Engineer: The target is the SecDF P1 head subdomain domain-containing protein from Paracoccus.

Target sequence: MSLIRPIIAGAMTLLALVSPAMAETLNLRVTGGQISDSGDTLNVELARQSQRDFATFTQLHVGQRMAIMLDDKVLISPMLRGPIFASSGQLSLPLLLSPEEVVALRDRLGSGKLFLRVTAPAQ

Starting nanobody, numbered sequentially along the chain: EVQLVESGGGLVQAGGFLRLSCELRGSTFSNYVMAWFRQAPGKEREFVAGMNTRTDYAEFVKGRFTISRDNAKSTVYLQMSSLKPEDTAIYFCARSVTNFPNSDEIYYKYWGRGTQVTVSS

The two are predicted to dock like this:
């Protein structure tokens, strides 16, 4: 019956495609930063455009849970209750990294090539 | 070392009011998010209110509680009014490592020992 109706199978495939696994993504360009002495906090400075883009992105996704990621690792996943403004161009984020990973991250913060990725469900 | 010291808890009649205080010691008060959580017996700890420059409130307490801070005293306050018996809990002060609001307790690294609030009917 379902094989005779490939539309049903296609509809099931379309449901998987319509699944909100599709997320809106924003990349934040990091212009500098530092890791706290304890290694548990990442402080980043954002490029000015990224500061504006982050405020806009968080405003558009109020009422949803977003994730802020470093290299596909989720650093924090807050419920958005309003826009987030990077105070003085900075974000402070939790880290749970090994000492080796912290050393490697410090090198990258000085490189100018670090991005954070932000995701939230597509509207 | 960072320490959070709550005070101001106690026994109060329903409809009454109470002000909780939380002093941050051993660190600057800076841009960190400060928050109040509570835990009633047999329940999970839950977010009550938080702030840095913007305030956030849990839905169940909005309009009855006000969070505020005094940067010179490194102290955050929770002004509680129209208290109900269901507000009975241990109230914990917490500081996030983030500089933006969040309500998930897993993002709070520093916690006080709590202060008991008991609201009698």
């Amino acid at each position: 019956m379902s094989l005779i109706r490939p539309i049903i199978a296609g509809a099931m495939t379309l449901l998987a495609l319509v699944s909100p696994a599709m997320a809106e993504t924003l990349n934040l360009r990091v212009t500098g930063g530092q890791i706290s002495d304890s290694g548990d906090t990442l402080n980043v400075e954002l490029a000015r455009q990224s500061q504006r883009d982050f405020a806009t992105f968080t405003q558009l996704h109020v009422g949803q849970r977003m994730a802020i990621m470093l290299d596909d690792k989720v650093l924090i996943s807050p419920m958005l209750r309003g826009p987030i403004f990077a105070s003085s161009g900075q974000l402070s984020l939790p880290l749970l990294l090994s000492p080796e990973e912290v050393v490697a991250l410090r090198d990258r913060l000085g490189s100018g090539k670090l991005f954070l990725r932000v995701t939230a469900p597509a509207q | 070392e960072v320490q959070l010291v709550e005070s101001g808890g106690g026994l109060v009649q329903a409809g009454g009011f109470l002000r909780l205080s939380c002093e941050l010691r051993g660190s600057t008060f800076s841009n960190y998010v400060m928050a109040w959580f509570r835990q009633a017996p047999g329940k999970e700890r839950e977010f009550v209110a938080g702030m840095n420059t913007r305030t956030d409130y849990a839905e169940f307490v909005k309009g009855r509680f006000t969070i505020s801070r005094d940067n010179a005293k490194s102290t955050v306050y929770l002004q509680m009014s129209s208290l109900k018996p269901e507000d009975t809990a241990i109230y914990f002060c917490a500081r996030s490592v983030t500089n933006f609001p969040n309500s998930d307790e897993i993002y709070y690294k520093y916690w006080g020992r709590g202060t008991q609030v008991t609201v009698s009917s």

Analyst: All structures and binding effects discussed here are model predictions, not experimental measurements.

Engineer: What does R54→H + V97→S do to the nanobody?

Analyst: The variant is predicted to bind more weakly than the starting design, which remains the parent. In CDR3, V97 rests against the target's P94, whereas serine only grazes that area. In CDR2, H54 gains contact with target F85, and nearby D56 forms a salt bridge with target R81. Losing the nonpolar contact may outweigh these gains, but the two mutations are not separated.

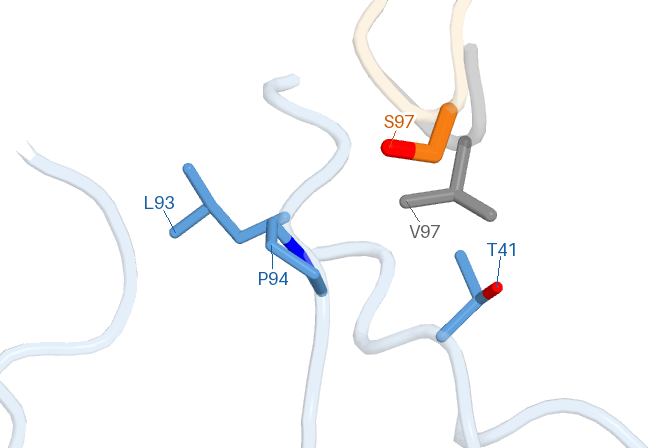
V97→S near target T41, L93 and P94, with the old side chain gray, the new one orange and target residues blue. These views use one predicted model apiece and draw its polar contacts as dashes; the description keeps to bonds found in a majority of the models.

Engineer: What about T55→S + V97→L?

Analyst: This pair scores above the parent and is carried forward. Leucine keeps the contact with target P94, while CDR2 position 55 has no lasting contact before or after. The binder's R54 also settles against target F85, and its D56 forms the salt bridge with R81. A larger nonpolar side chain may suit the proline ring, though neither mutation can take the credit alone.

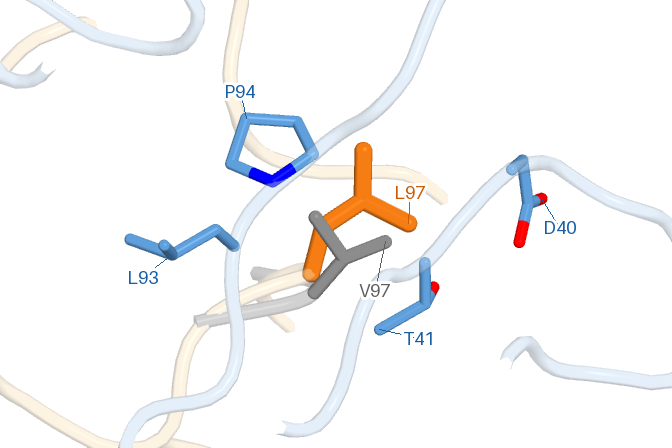
V97→L beside target D40, T41, L93 and P94.

Engineer: And L97→K on that new parent?

Analyst: The modelled interaction gets weaker, so leucine stays. Lysine still reaches target P94, but contacts shift elsewhere. Binder R54 and S103 gain hydrogen bonds, while Y32 leaves target T41, R54 leaves target F85, and D56 loses its salt bridge. A charge at 97 may unsettle the way the loops sit.

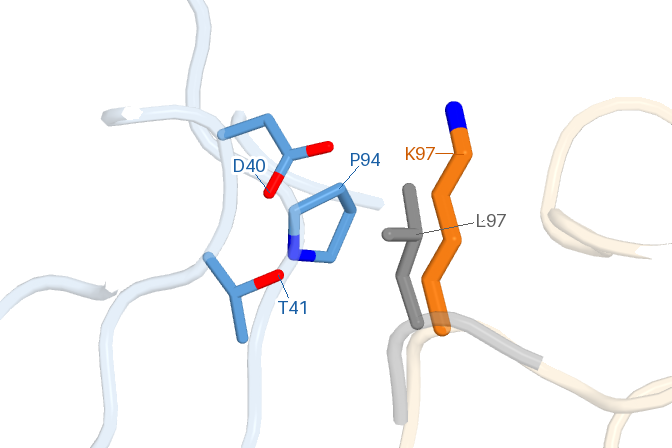
L97→K with target D40, T41 and P94.

Engineer: How does P101→I, also in CDR3, fare?

Analyst: It is predicted to bind more tightly and becomes the parent. Neither proline nor isoleucine touches the target consistently, and binder Y32 loses its contact with target T41, so the contacts do not explain the gain. Removing proline's backbone constraint might help the loop settle.

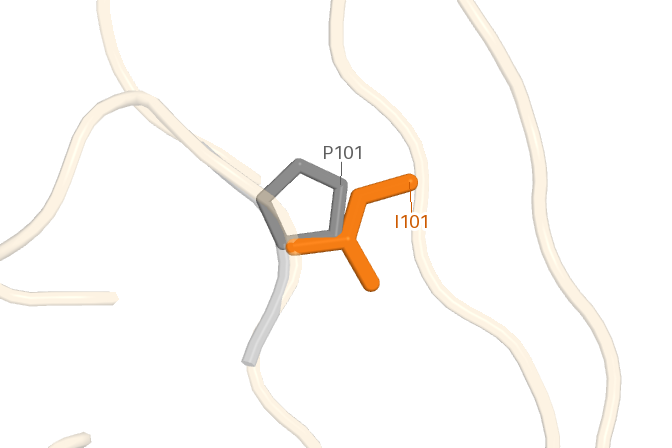
P101→I, with no target residue close enough to be drawn.

Engineer: What happens with K109→Y?

Analyst: It scores far below the parent. K109, in CDR3, lies against the target's D40 and forms a salt bridge with it. Tyrosine has no positive charge to offer that acidic loop residue, and the variant cannot be placed reliably on the target.

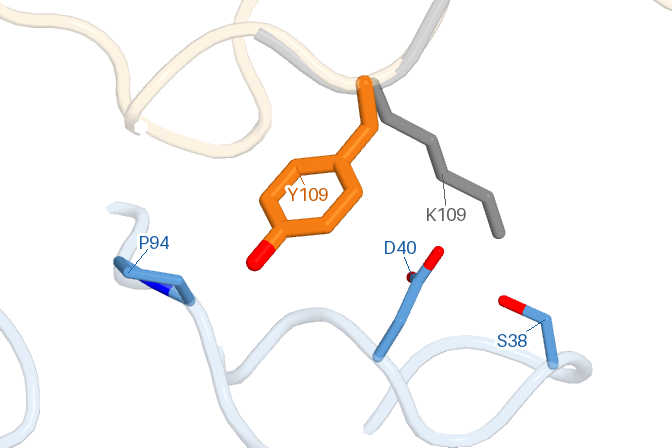
K109→Y laid onto the parent's pose, near target S38, D40 and P94.

Engineer: And K109→I at the same position?

Analyst: Predicted binding is again much weaker, and lysine stays. Isoleucine cannot pair with target D40 either, and no dependable binding arrangement emerges. With both an aromatic and an aliphatic replacement faring poorly, the charge is probably what matters.

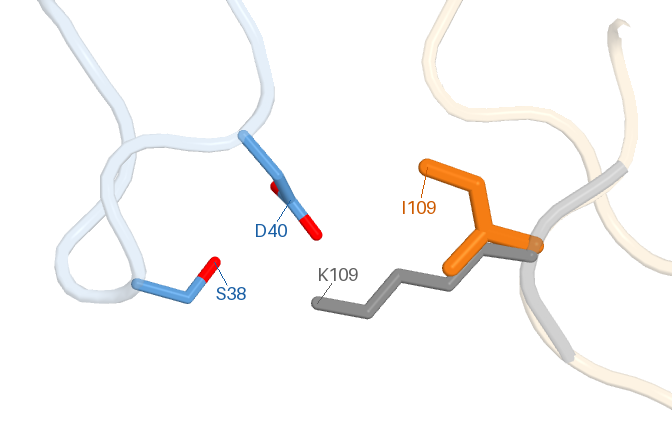
K109→I laid onto the parent's pose, near target S38 and D40.

Engineer: In CDR2, what does R54→K + Y57→R do?

Analyst: The modelled interaction gets far weaker. R54 lies against target F85, but lysine only brushes target S87. The backbone hydrogen bond from binder position 57 to target R81 disappears, as does the neighboring D56 salt bridge. CDR2 seems to lose its hold on this target loop, though either mutation could be responsible.

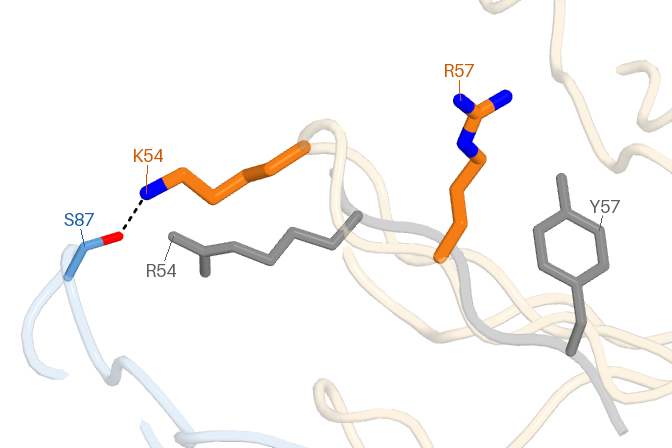
R54→K + Y57→R near target S87, with the parent laid onto the variant's pose.

Engineer: What about F100→I?

Analyst: That variant scores below the parent. F100, in CDR3, sits in a hydrophobic patch formed by the target's I76, I84, L91 and L93. Isoleucine keeps the first two and picks up P78, but loses both leucines. Binder L97 and T98 gain contacts, while K109 loses its packing against target D40. The smaller side chain probably covers the patch less completely.

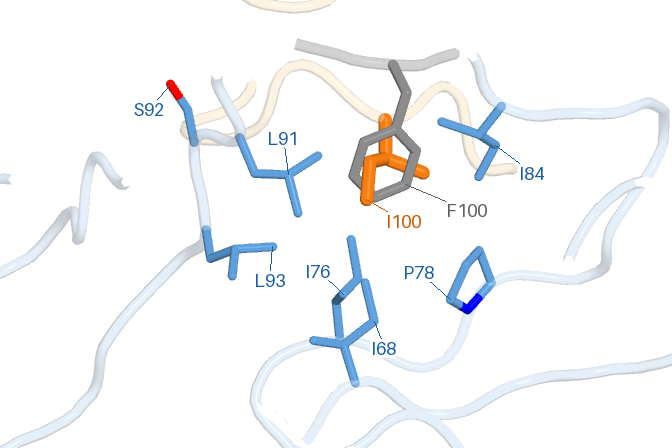
F100→I among target I76, P78, I84, L91 and L93.

Engineer: How does D56→N compare?

Analyst: It is predicted to bind far more weakly. D56 lies against target R81 and pairs with its charge, whereas asparagine makes no lasting contact. Binder Y57 also loses its backbone hydrogen bond to R81. Since aspartate and asparagine are nearly the same size, the negative charge appears to anchor this part of CDR2.

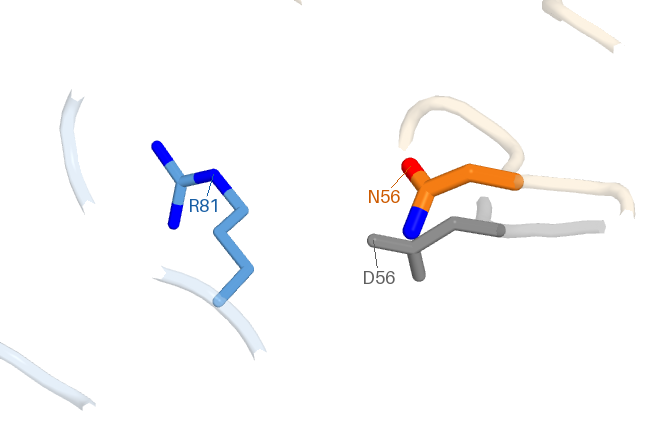
D56→N with target R81.

Engineer: What is the effect of N102→D in CDR3?

Analyst: The modelled interaction becomes much weaker. N102 only skims the target's I76 and P78. Aspartate does sit against P78, but that places a charge beside a nonpolar ring, where shedding water is probably costly. Binder Y107 also trades packing on target P94 for S77, and K109 no longer packs against target D40.

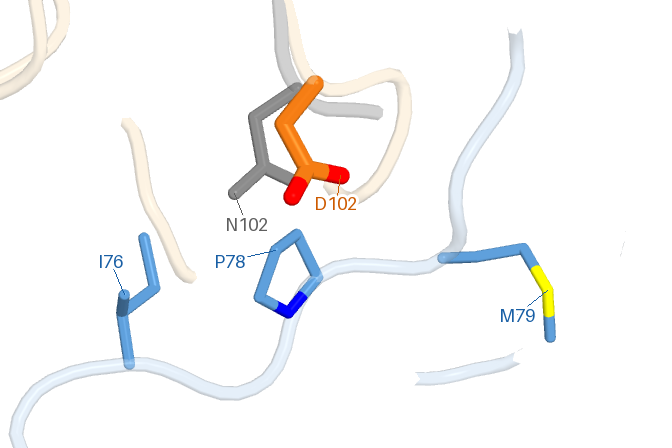
N102→D near target I76, P78 and M79.

Engineer: And F100→T?

Analyst: It scores far below the parent. No reliable pose is predicted, so its contacts are unknown. Threonine is small and partly polar, and presumably covers the target's I76, I84, L91 and L93 much less well than phenylalanine. That fits the milder loss with isoleucine, which is at least fully nonpolar.

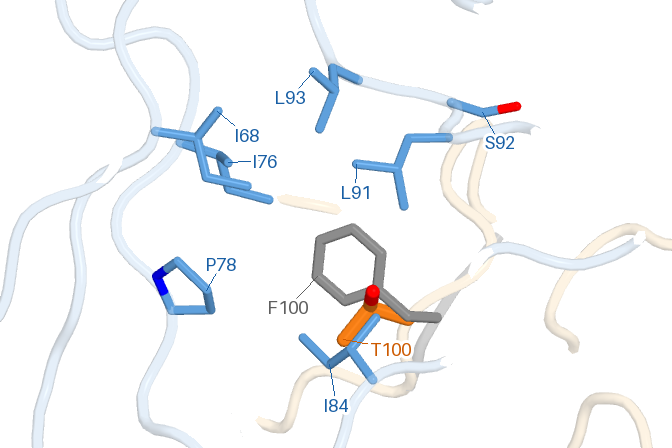
F100→T laid onto the parent's pose, among target I76, I84, L91 and L93.

Engineer: What does Y107→Q do?

Analyst: This variant is predicted to bind much more weakly. Y107, in CDR3, touches the target's I76 and P94 and hydrogen-bonds to the backbone of S77. Glutamine keeps only the I76 contact, and binder F100 loses touch with target L91. Glutamine can form hydrogen bonds, but apparently lacks the reach and broad surface needed here.

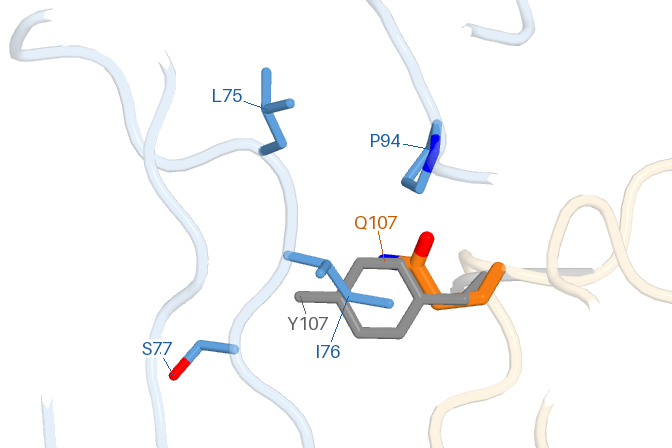
Y107→Q beside target L75, I76, S77 and P94.

Engineer: How about R54→Y on its own?

Analyst: The result is a far weaker modelled interaction. R54 rests on target F85, while the tyrosine variant has no trustworthy placement. Arginine's flexible chain and flat, charged tip may suit that aromatic ring, although without a pose the cause remains uncertain.

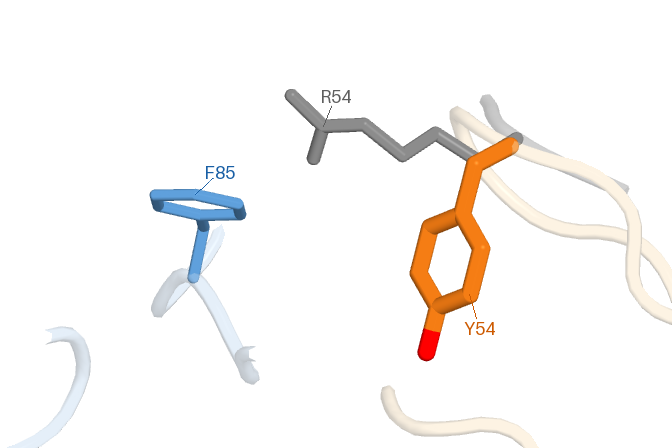
R54→Y laid onto the parent's pose, beside target F85.

Engineer: What comes of L97→H + Y107→Q?

Analyst: Together they score far below the parent. Histidine keeps leucine's contact with target P94 and adds packing and a backbone hydrogen bond at D40, while binder N102 reaches target P78. Q107 again holds only target I76. Since Y107→Q alone causes a large drop, it may account for this one, and histidine's extra contacts do not rescue it.

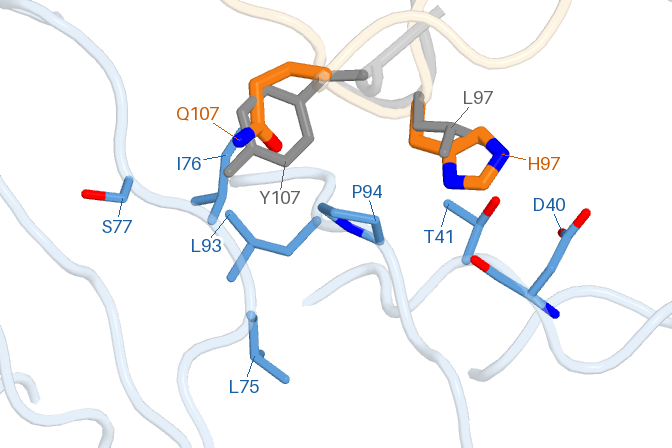
L97→H + Y107→Q with target D40, I76, S77 and P94.

Engineer: What about N102→V?

Analyst: The modelled interaction gets stronger, and this variant becomes the parent. Valine sits against target P78, which asparagine only skims, and binder Y107 gains packing against target S77. Aspartate makes both of those contacts too, with the opposite outcome, so the benefit probably depends on meeting the proline with a nonpolar side chain.

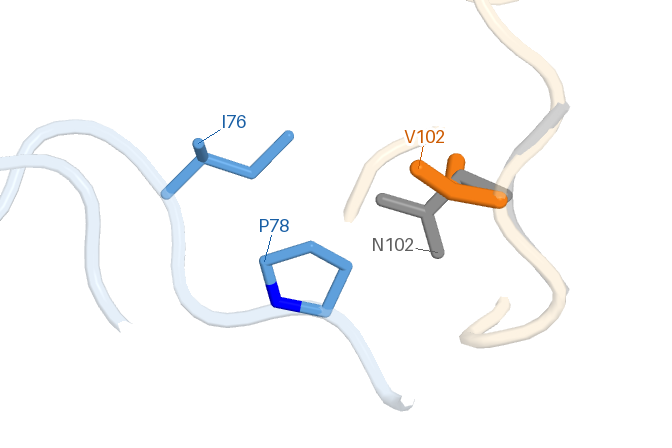
N102→V beside target I76 and P78.

Engineer: How does F100→W fare on that parent?

Analyst: It scores about level, so phenylalanine stays. Tryptophan touches the same target residues, I76, I84, L91 and L93, while binder V102 loses contact with target P78. The patch seems to accept a larger aromatic ring without rewarding the added bulk.

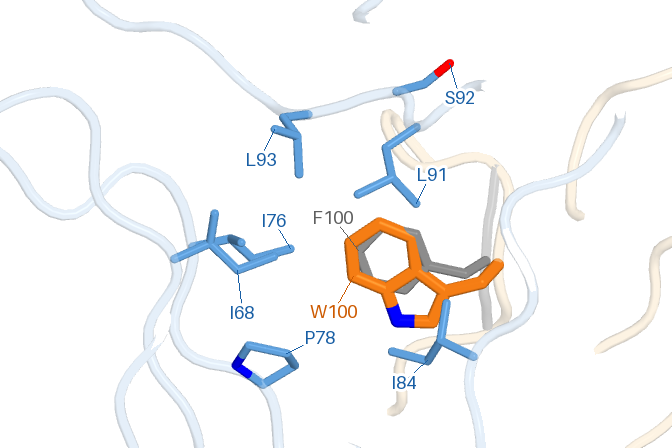
F100→W among target I76, P78, I84, L91 and L93.

Engineer: And Y107→R?

Analyst: Predicted binding is far weaker. Arginine retains target I76 but gives up tyrosine's packing and backbone hydrogen bond at S77. Binder V102 also leaves target P78, and framework residue F47 leaves target R81. A flexible, charged side chain seems a poor substitute for the ring along this partly nonpolar surface.

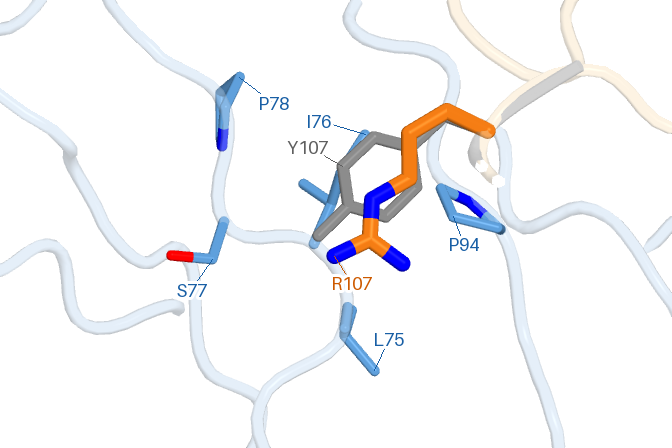
Y107→R near target I76, S77, P78 and P94.

Engineer: What does Y107→T give?

Analyst: It scores below the parent, so tyrosine stays. Threonine touches target I76 but loses both interactions with S77. Every replacement at 107 loses that backbone hydrogen bond, which suggests it matters. Threonine's drop is milder than those with glutamine or arginine, perhaps because contacts elsewhere survive.

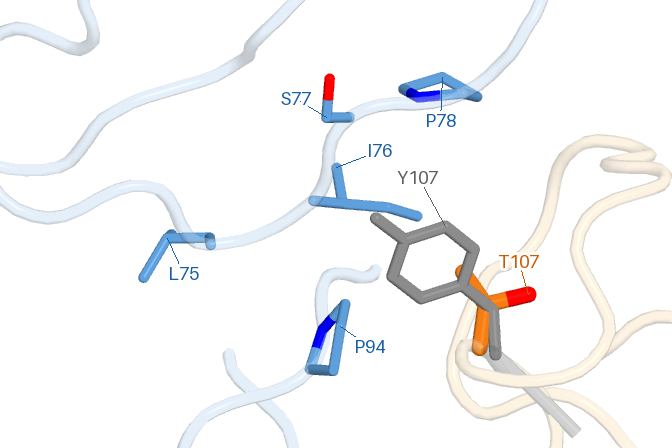
Y107→T near target I76, S77, P78 and P94.

Engineer: Which design comes out best overall?

Analyst: The one carrying T55→S + V97→L + P101→I + N102→V. It is predicted to bind far more tightly than the starting nanobody, and its interface is modelled with confidence.

Final sequence: EVQLVESGGGLVQAGGFLRLSCELRGSTFSNYVMAWFRQAPGKEREFVAGMNTRSDYAEFVKGRFTISRDNAKSTVYLQMSSLKPEDTAIYFCARSLTNFIVSDEIYYKYWGRGTQVTVSS

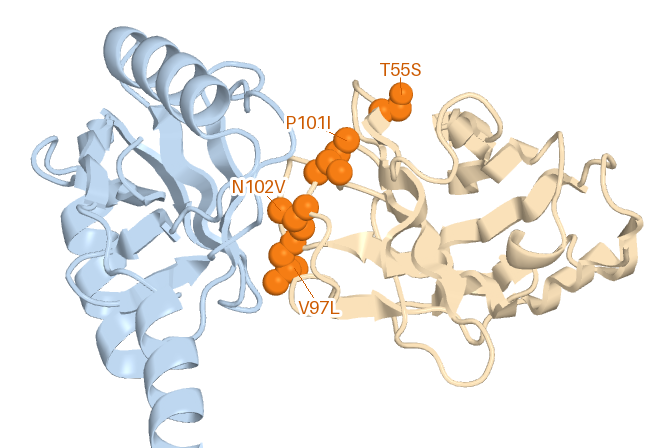
The whole final complex, with the target pale blue, the binder pale orange and side chains that differ from the start as orange spheres.

Engineer: So what does this target want from a binder?

Analyst: The predictions favor a CDR3 that covers the target's nonpolar surface. That means phenylalanine or tryptophan at binder position 100 for target I76, I84, L91 and L93, and tyrosine at 107 for target I76 and the S77 backbone. They also favor valine at 102 against target P78, isoleucine over proline at 101 and, less certainly, leucine at 97 against target P94.

Around that center, they favor matched charges, with binder D56 facing target R81 and binder K109 facing target D40, along with arginine at 54 against target F85. Binder N99 hydrogen-bonds to the backbone of target Q90 and S92, and binder D104 pairs with target R65. Both appear in the starting and final models, but no variant tests them.

The predictions argue against neutralizing 56 or 109, placing lysine at 97 or aspartate at 102, putting tyrosine at 54, and removing the aromatic ring at 100 or 107. An added contact is not enough by itself, and seems to help most when the side chain's chemistry matches the surface it meets.